Interviewer: The target is a STAS domain-containing protein from Streptomyces.

Its sequence is: MTTSTSPGQQLPLAISADDERVIVTFHGVLYSSMALALEEQLQDPRLSGSREWLFDMGAVERIDLVCAYALLRVAGAAAAPSVRVTHANRRVERTLHHAGLHAVATFDA

The starting minibinder is: SEEEKQEYIEQLKELKSFLESRIDYTYGVIKAIEDNENQSEEVKAYKSYLEDALADYMKALRTLKKLQ

Modelled complex:
């Protein structure tokens, strides 16, 4: 039981929180097959308990559109928090825009 | 470029399939909850969450179909 891990639950992200905000740091490639697990992992209480979310995309090479949509759902469902995306490369930013994430998040350089 | 256009088209097809699958599943769970006589406050809250998710999926699918 305690040694059991689900390979589909090991996502290329890390969640770090302090008193004021949560930082979700992504890396590598976010494939379409990860979308449901991504939504599930981002139900983490550290996010719902925070007024500010930062999605750090600096180490992300590529994100598939279905994953970008998953992020939109997560960010749009949280009516209270301020959502920011930082360091997304041009390809990643384009896909996030195609999903509509710019309607609910501020994109920083 | 034609490669970027084709990649985007394939990504849209994947999203459409994902949304259709999520709509079918989510609707099915909502119906199963509604067919149950005893609904705790936790189950009612979960049903409300699923109803919101279903609305999101349907809106996204409608929008995606207008792009094609």
């Amino acid at each position: 039981m305690t040694t059991s891990t689900s390979p589909g639950q090991q996502l290329p992200l890390a969640i770090s929180a302090d008193d004021e905000r949560v930082i979700v740091t992504f890396h590598g490639v976010l494939y379409s097959s990860m979308a449901l697990a991504l939504e599930e992992q981002l139900q983490d209480p550290r996010l719902s308990g925070s007024r500010e979310w930062l999605f750090d995309m600096g180490a992300v090479e590529r994100i598939d559109l279905v994953c970008a949509y998953a992020l939109l759902r997560v960010a749009g469902a949280a009516a209270a928090p301020s959502v920011r995306v930082t360091h997304a490369n041009r390809r990643v930013e384009r896909t996030l825009h195609h999903a509509g994430l710019h309607a609910v998040a501020t994109f920083d350089a | 470029s034609e490669e970027e256009k084709q990649e985007y088209i394939e990504q849209l097809k994947e999203l459409k399939s994902f949304l259709e699958s999520r709509i079918d599943y989510t609707y099915g769970v909502i119906k199963a909850i509604e067919d149950n006589e005893n609904q705790s406050e936790e189950v009612k809250a979960y049903k409300s969450y699923l109803e919101d998710a279903l609305a999101d999926y349907m809106k996204a699918l409608r929008t995606l179909k207008k792009l094609q």

Designer: All structures and outcomes here are computed predictions, plausible but unverified by measurement.

Interviewer: Would the binder mutations E4L/L15V/F18L likely compromise its hold on the target?

Designer: Yes, likely severely. In the starting design, binder L15 and F18 share a hydrophobic patch formed by target A35, L36, L65, V66 and Y69, while binder E4 grazes target R94. The variant has no reliable placement. Smaller side chains may underfill the patch.

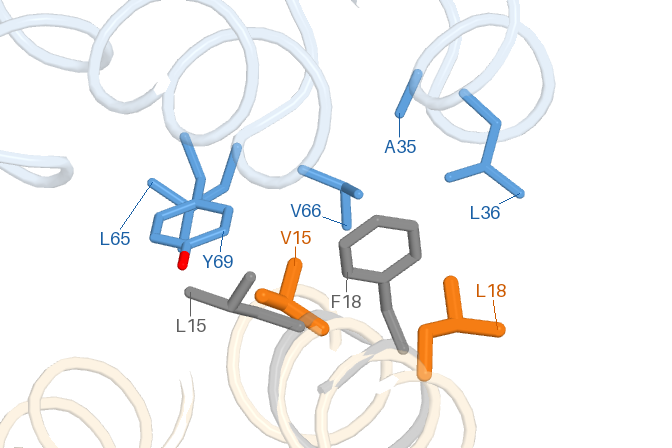
F18L and L15V laid onto the earlier pose beside target A35, L36, L65, V66 and Y69, with old side chains gray, new ones orange and target residues blue. In every panel, a dashed line is a polar contact in that particular model; the text follows the consensus of the predictions, so the two can differ.

Interviewer: Does Y49F/A53W/A60V compromise recognition of the target?

Designer: Yes, predicted recognition suffers badly. Binder Y49 and A53 originally skim target R73, and binder A60 rests against target Y69. Afterwards, no clear binding arrangement emerges. Enlarging the alanines could crowd the binder's second helix against the target.

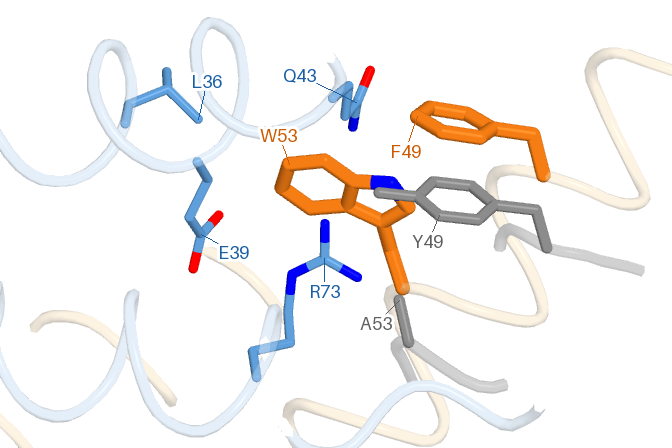
A53W and Y49F with target L36, E39, Q43 and R73.

Interviewer: Should Y8H/L15K/A60H be considered a gain-of-binding variant?

Designer: No, it is predicted to lose binding. The binder sits differently: position 8 leaves target H98, and positions 15 and 60 leave the patch around target Y69. The cost of burying a charged lysine there is one plausible cause.

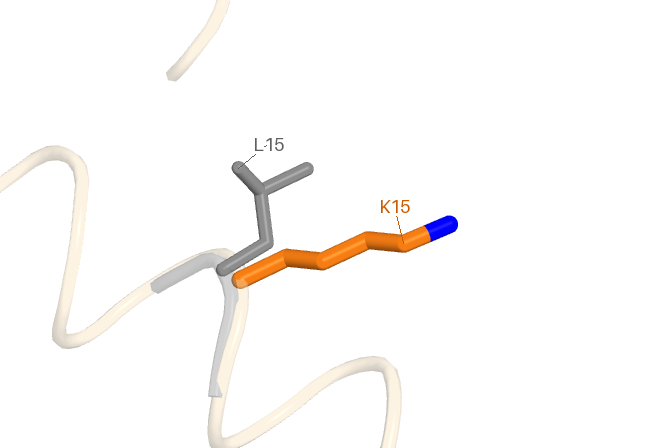
L15K, with the old binder laid onto the new pose and no target residue near enough to draw.

Interviewer: What's Y8K/L19I/Y57F likely to do to binding?

Designer: Likely diminish it sharply. Beforehand, binder Y8 meets target H98, and binder L19 and Y57 lean on target Y69. The mutations remove a ring, move a branch point and delete a hydroxyl, but the resulting pose is too uncertain to say which matters.

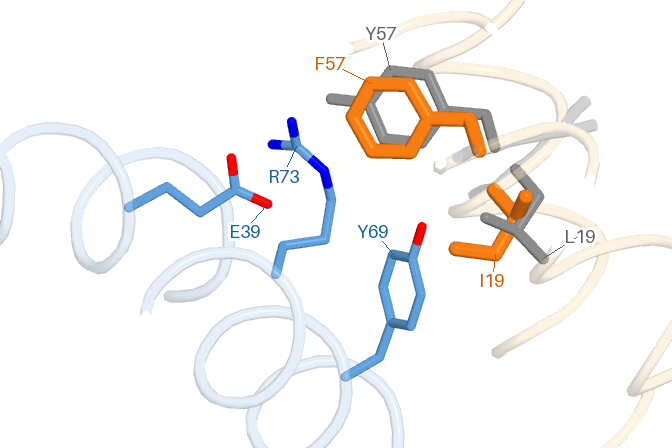
Y57F and L19I laid onto the earlier pose, with target E39, Y69 and R73.

Interviewer: What's the verdict on E7Q/Y57Q?

Designer: Unfavourable, with much weaker predicted binding and no dependable pose. Binder E7 starts out in a salt bridge with target R91, and binder Y57 lies against target Y69 and R73. Glutamine offers neither the charge nor the aromatic face, so either loss could contribute.

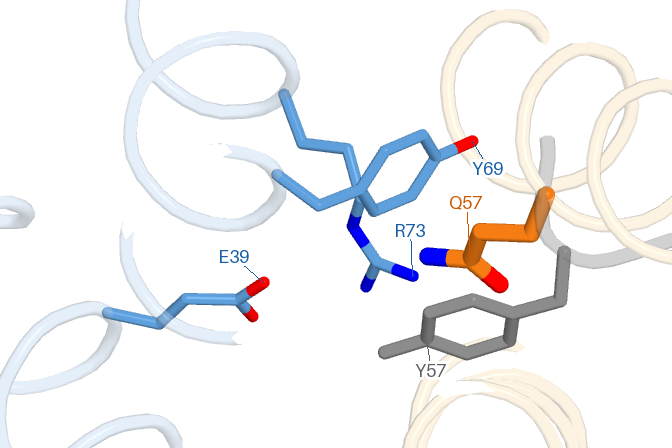
Y57Q with target E39, Y69 and R73.

Interviewer: Would F18Y/L19Q/R22K strengthen how the binder grips the target?

Designer: No, the modelled grip is far weaker. These residues on the binder's first helix originally cover target A35, L36, V66 and Y69. The variant adopts another pose in which none keeps a steady contact. Added polarity at 18 and 19 may suit that greasy surface poorly.

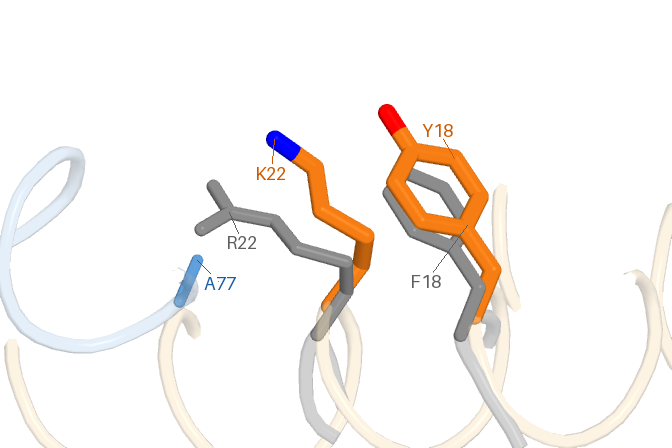
F18Y and R22K with target A77, the old binder laid onto the new pose.

Interviewer: Would E14K/A53R likely compromise the binder's hold?

Designer: Yes, probably by a lot. Binder E14 hydrogen-bonds to target S32 and touches target V66, but lies near the like-charged target D64. Lysine would remove that repulsion, yet the variant cannot be placed reliably. Arginine at binder 53 might introduce its own repulsion with target R73.

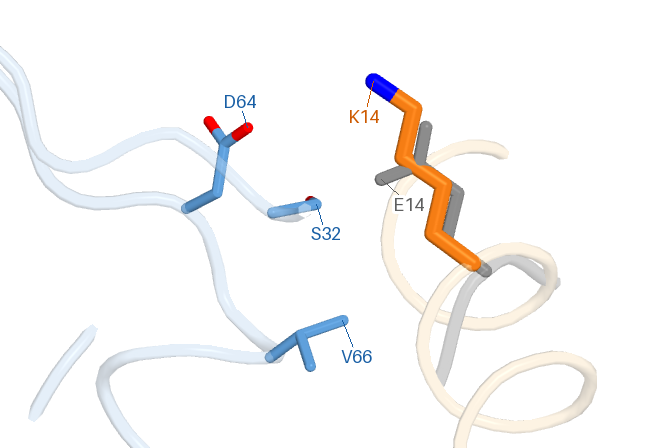
E14K with target S32, D64 and V66.

Interviewer: Does D56T/K66A compromise recognition?

Designer: Yes, heavily, according to the prediction. Binder T56 still touches target R73, but the aspartate's salt bridge is gone. Binder 66 has no stable contact either way, so the lost charge pair is the likelier cause. A new hydrogen bond from binder Y57 to target E39 apparently cannot compensate.

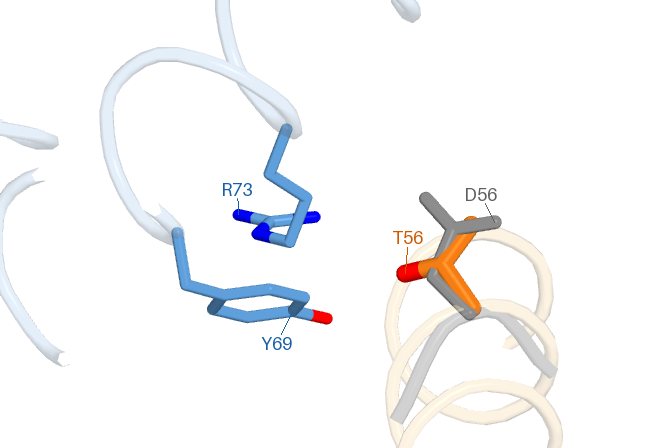
D56T with target Y69 and R73.

Interviewer: Should L15F/Y57F/A60V count as a gain-of-binding variant?

Designer: No, a large loss is expected. These binder positions all border target Y69 in the starting design, and the variant's placement is unresolved. Extra bulk at 15 and 60 may disturb the fit around that ring.

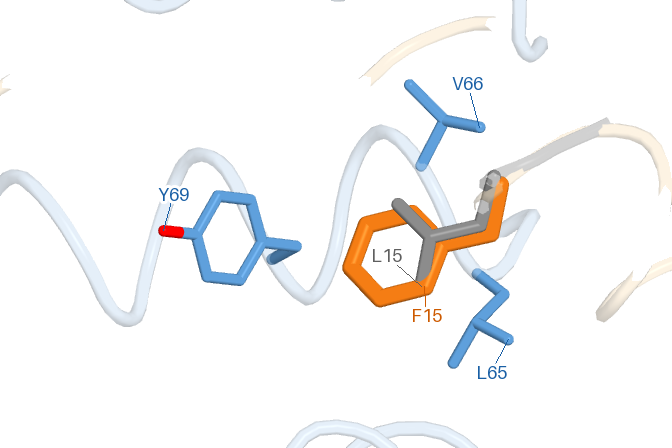
L15F with target L65, V66 and Y69.

Interviewer: What's L12V/R22L likely to do to binding?

Designer: Likely reduce it greatly. Binder L12 normally nestles against target L65, and binder R22 lies along target L36. Both replacements are shorter and might not reach, though without a trustworthy pose that is a guess.

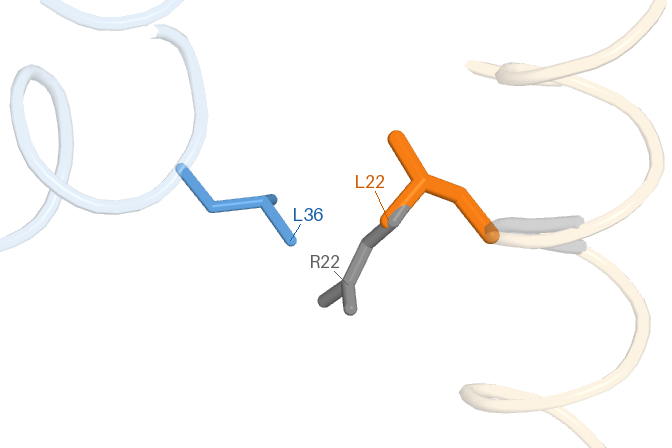
R22L laid onto the earlier pose, with target L36.

Interviewer: What's the verdict on E7D/L15V/A60P?

Designer: Strongly unfavourable for computed binding. The shorter binder D7 loses the salt bridge to target R91. Binder V15 and P60 keep their partners, but binder L19 and Y57 slip off target Y69, perhaps because proline strains the helix. This happens despite binder Y8 gaining target L65 and binder Y57 hydrogen-bonding to target E39. The starting design is still the running best.

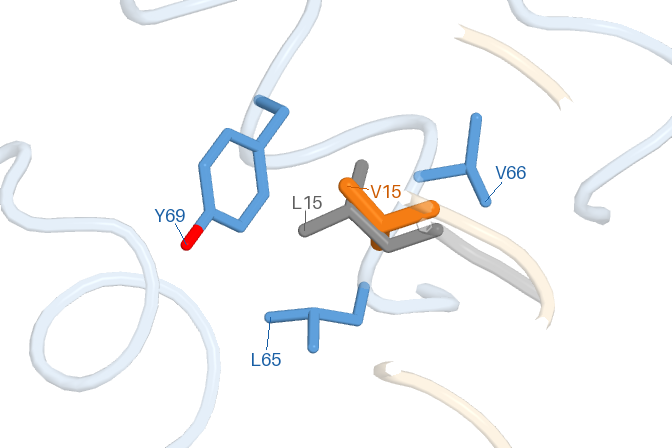
L15V with target L65, V66 and Y69.

Interviewer: Would K5E/E14I/N36S strengthen the binder's grip?

Designer: Yes, it strengthens predicted binding and becomes the running best. Binder I14 gives up the hydrogen bond and only brushes target S32 and V66, but puts no negative charge beside target D64. That relief may help, although E14K offers it too and fares badly alongside A53R. Binder 5 and loop position 36 have no steady target contact before or after, but could contribute indirectly.

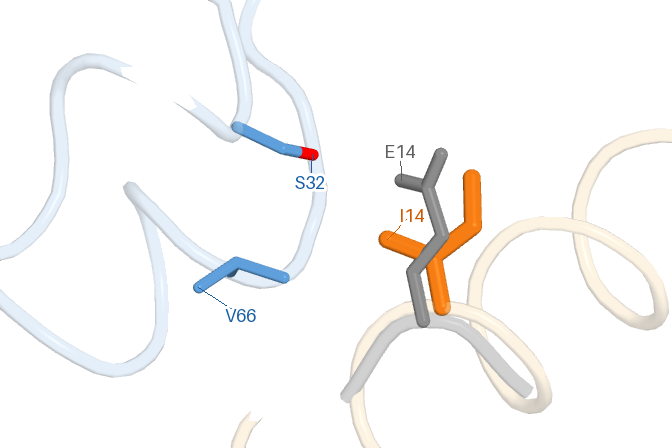
E14I with target S32 and V66.

Interviewer: On that new background, would L15F/L19Q likely compromise the hold?

Designer: Yes, likely to a large degree. Binder F15 still meets target L65, V66 and Y69, but binder Q19 hardly reaches that tyrosine. Binder Q11 and L12 lose their packing with target L65, and binder F18 leaves target Y69, although binder D56 gains a backbone hydrogen bond to it. The larger ring may prop its neighbours away.

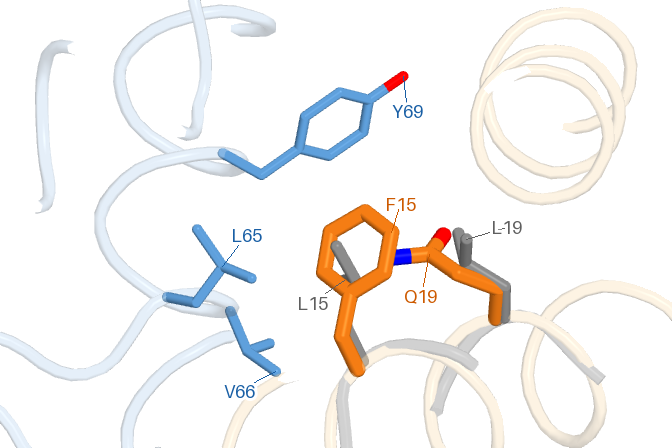
L15F and L19Q with target L65, V66 and Y69.

Interviewer: Does F18W/R22M compromise recognition of the target?

Designer: No, predicted recognition improves, and both mutations join the running best. Binder W18 keeps target A35, V66 and Y69 but gives up target L36, which binder M22 covers as the arginine did. Binder Y8 gains target L65, while binder Y49 settles against target Q43 and hydrogen-bonds to target R73. A broader ring and a flexible, uncharged chain plausibly suit this nonpolar surface, though neither earns the credit alone.

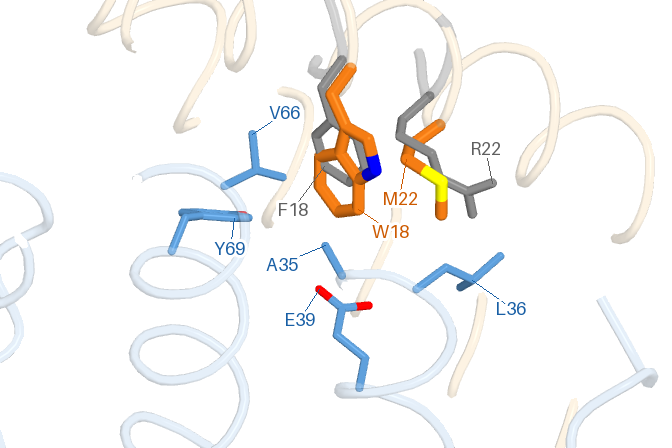
F18W and R22M with target A35, L36, E39, V66 and Y69.

Interviewer: Should M22R/D52T/M58K be considered a gain-of-binding variant?

Designer: No, modelled binding drops. The restored binder R22 still touches target L36, binder T52 now grazes target R73, and binder 58 stays off the interface. The contacts just gained by binder Y8 and Y49 vanish. That fits a preference for methionine at 22, without isolating it.

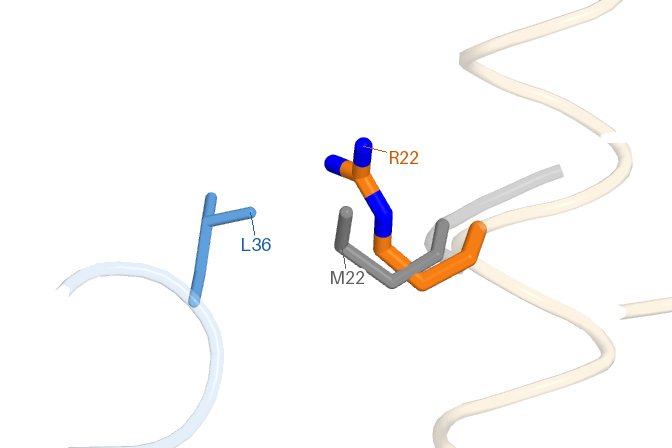
M22R with target L36.

Interviewer: In the next round, what's E4D/L12H/L19V likely to do to binding?

Designer: Likely diminish it. In the running best, binder E4 forms salt bridges with target R90 and R94; aspartate keeps only the latter. Binder H12 puts a polar ring against target L65, and binder V19 scarcely reaches target Y69. Binder Y8 moves from target L65 to T95, and binder D56 loses its backbone hydrogen bond to target Y69. Shorter reach and added polarity may both cost something.

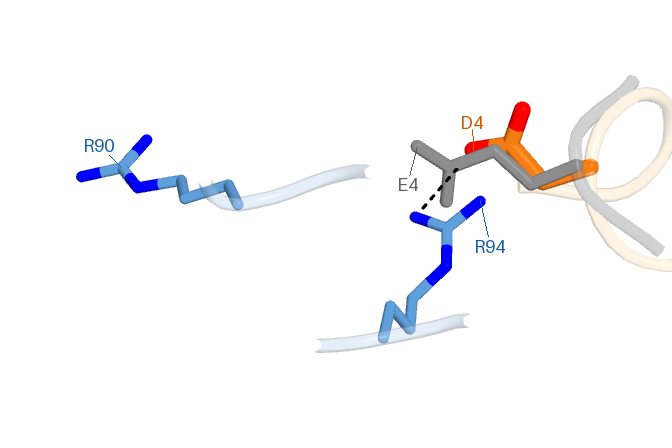
E4D with target R90 and R94.

Interviewer: What's the verdict on Y46N/A53L/D56T?

Designer: Unfavourable, with far weaker expected binding and no convincing pose. Binder Y46 and A53 only skim target M1 and R73 respectively, whereas binder D56 forms a salt bridge with that arginine. D56T again accompanies a large drop, suggesting the charge matters, though leucine at 53 could also crowd the site.

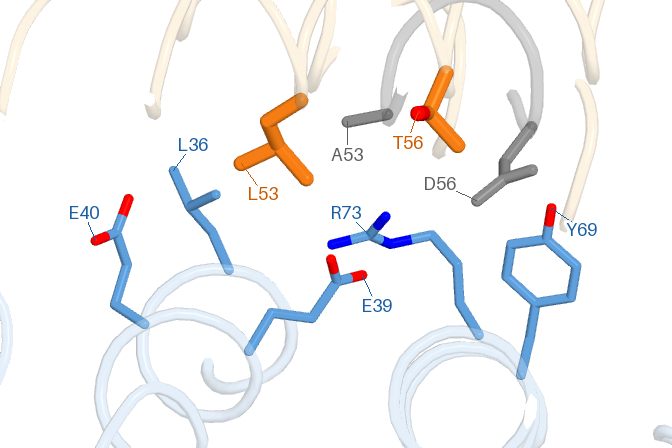
D56T and A53L with target L36, E39, E40, Y69 and R73.

Interviewer: Would Y8R/Y25R/V29A strengthen how the binder grips the target?

Designer: No, the predicted grip weakens greatly. Binder R8 keeps target H98 but loses target L65, and binder E4 no longer lies snugly against target R94. Binder R25 gains only a glancing touch on target L36, and binder 29 remains out of contact. Arginine at 8 may be a poor substitute for a ring near the target's arginine-rich helix.

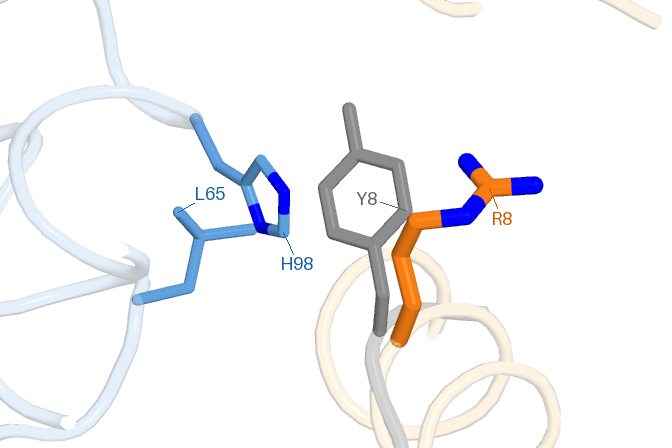
Y8R with target L65 and H98.

Interviewer: Which design is best overall?

Designer: The one carrying K5E/E14I/N36S and F18W/R22M. It is predicted to bind better than the start, with a confidently modelled interface.

Its sequence is: SEEEEQEYIEQLKILKSWLESMIDYTYGVIKAIEDSENQSEEVKAYKSYLEDALADYMKALRTLKKLQ

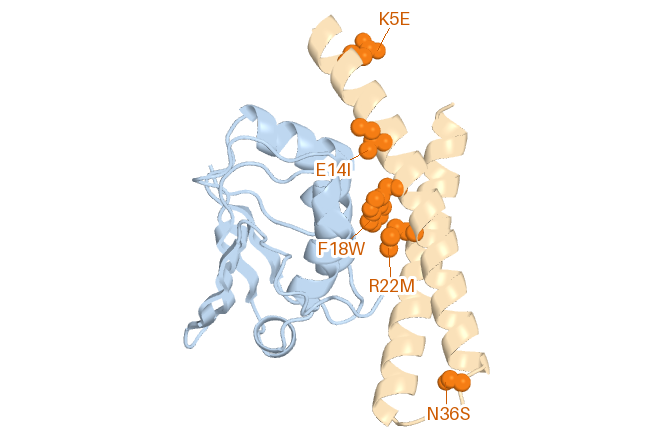
The whole final complex, with the target pale blue, the binder pale orange and side chains that differ from the start as orange spheres.

Interviewer: What does this target want from a binder?

Designer: The predictions favour hydrophobic cover over target A35, L36, L65, V66 and Y69. The binder's first helix supplies it through leucines at 12, 15 and 19, with tryptophan at 18 and methionine at 22. Binder Y8 spans target L65 and H98, binder Q11 hydrogen-bonds to the backbone of target L65, and an uncharged residue at binder 14 appears to suit the surface near target D64. On the second helix, an aromatic Y57 and a small A60 flank target Y69, while binder Y49 offers a hydrogen bond to target R73.

Around that core, they favour acidic residues facing the target's arginines: long glutamates at binder 4 and 7 for target R90, R94 and R91, and aspartate at binder 56 for target R73.

They disfavour variants that shorten or neutralise those acids, resize the core leucines or make them polar, replace binder Y8 or Y57, or enlarge binder A53 or A60. Since every round combines mutations, these preferences at individual positions remain inferences.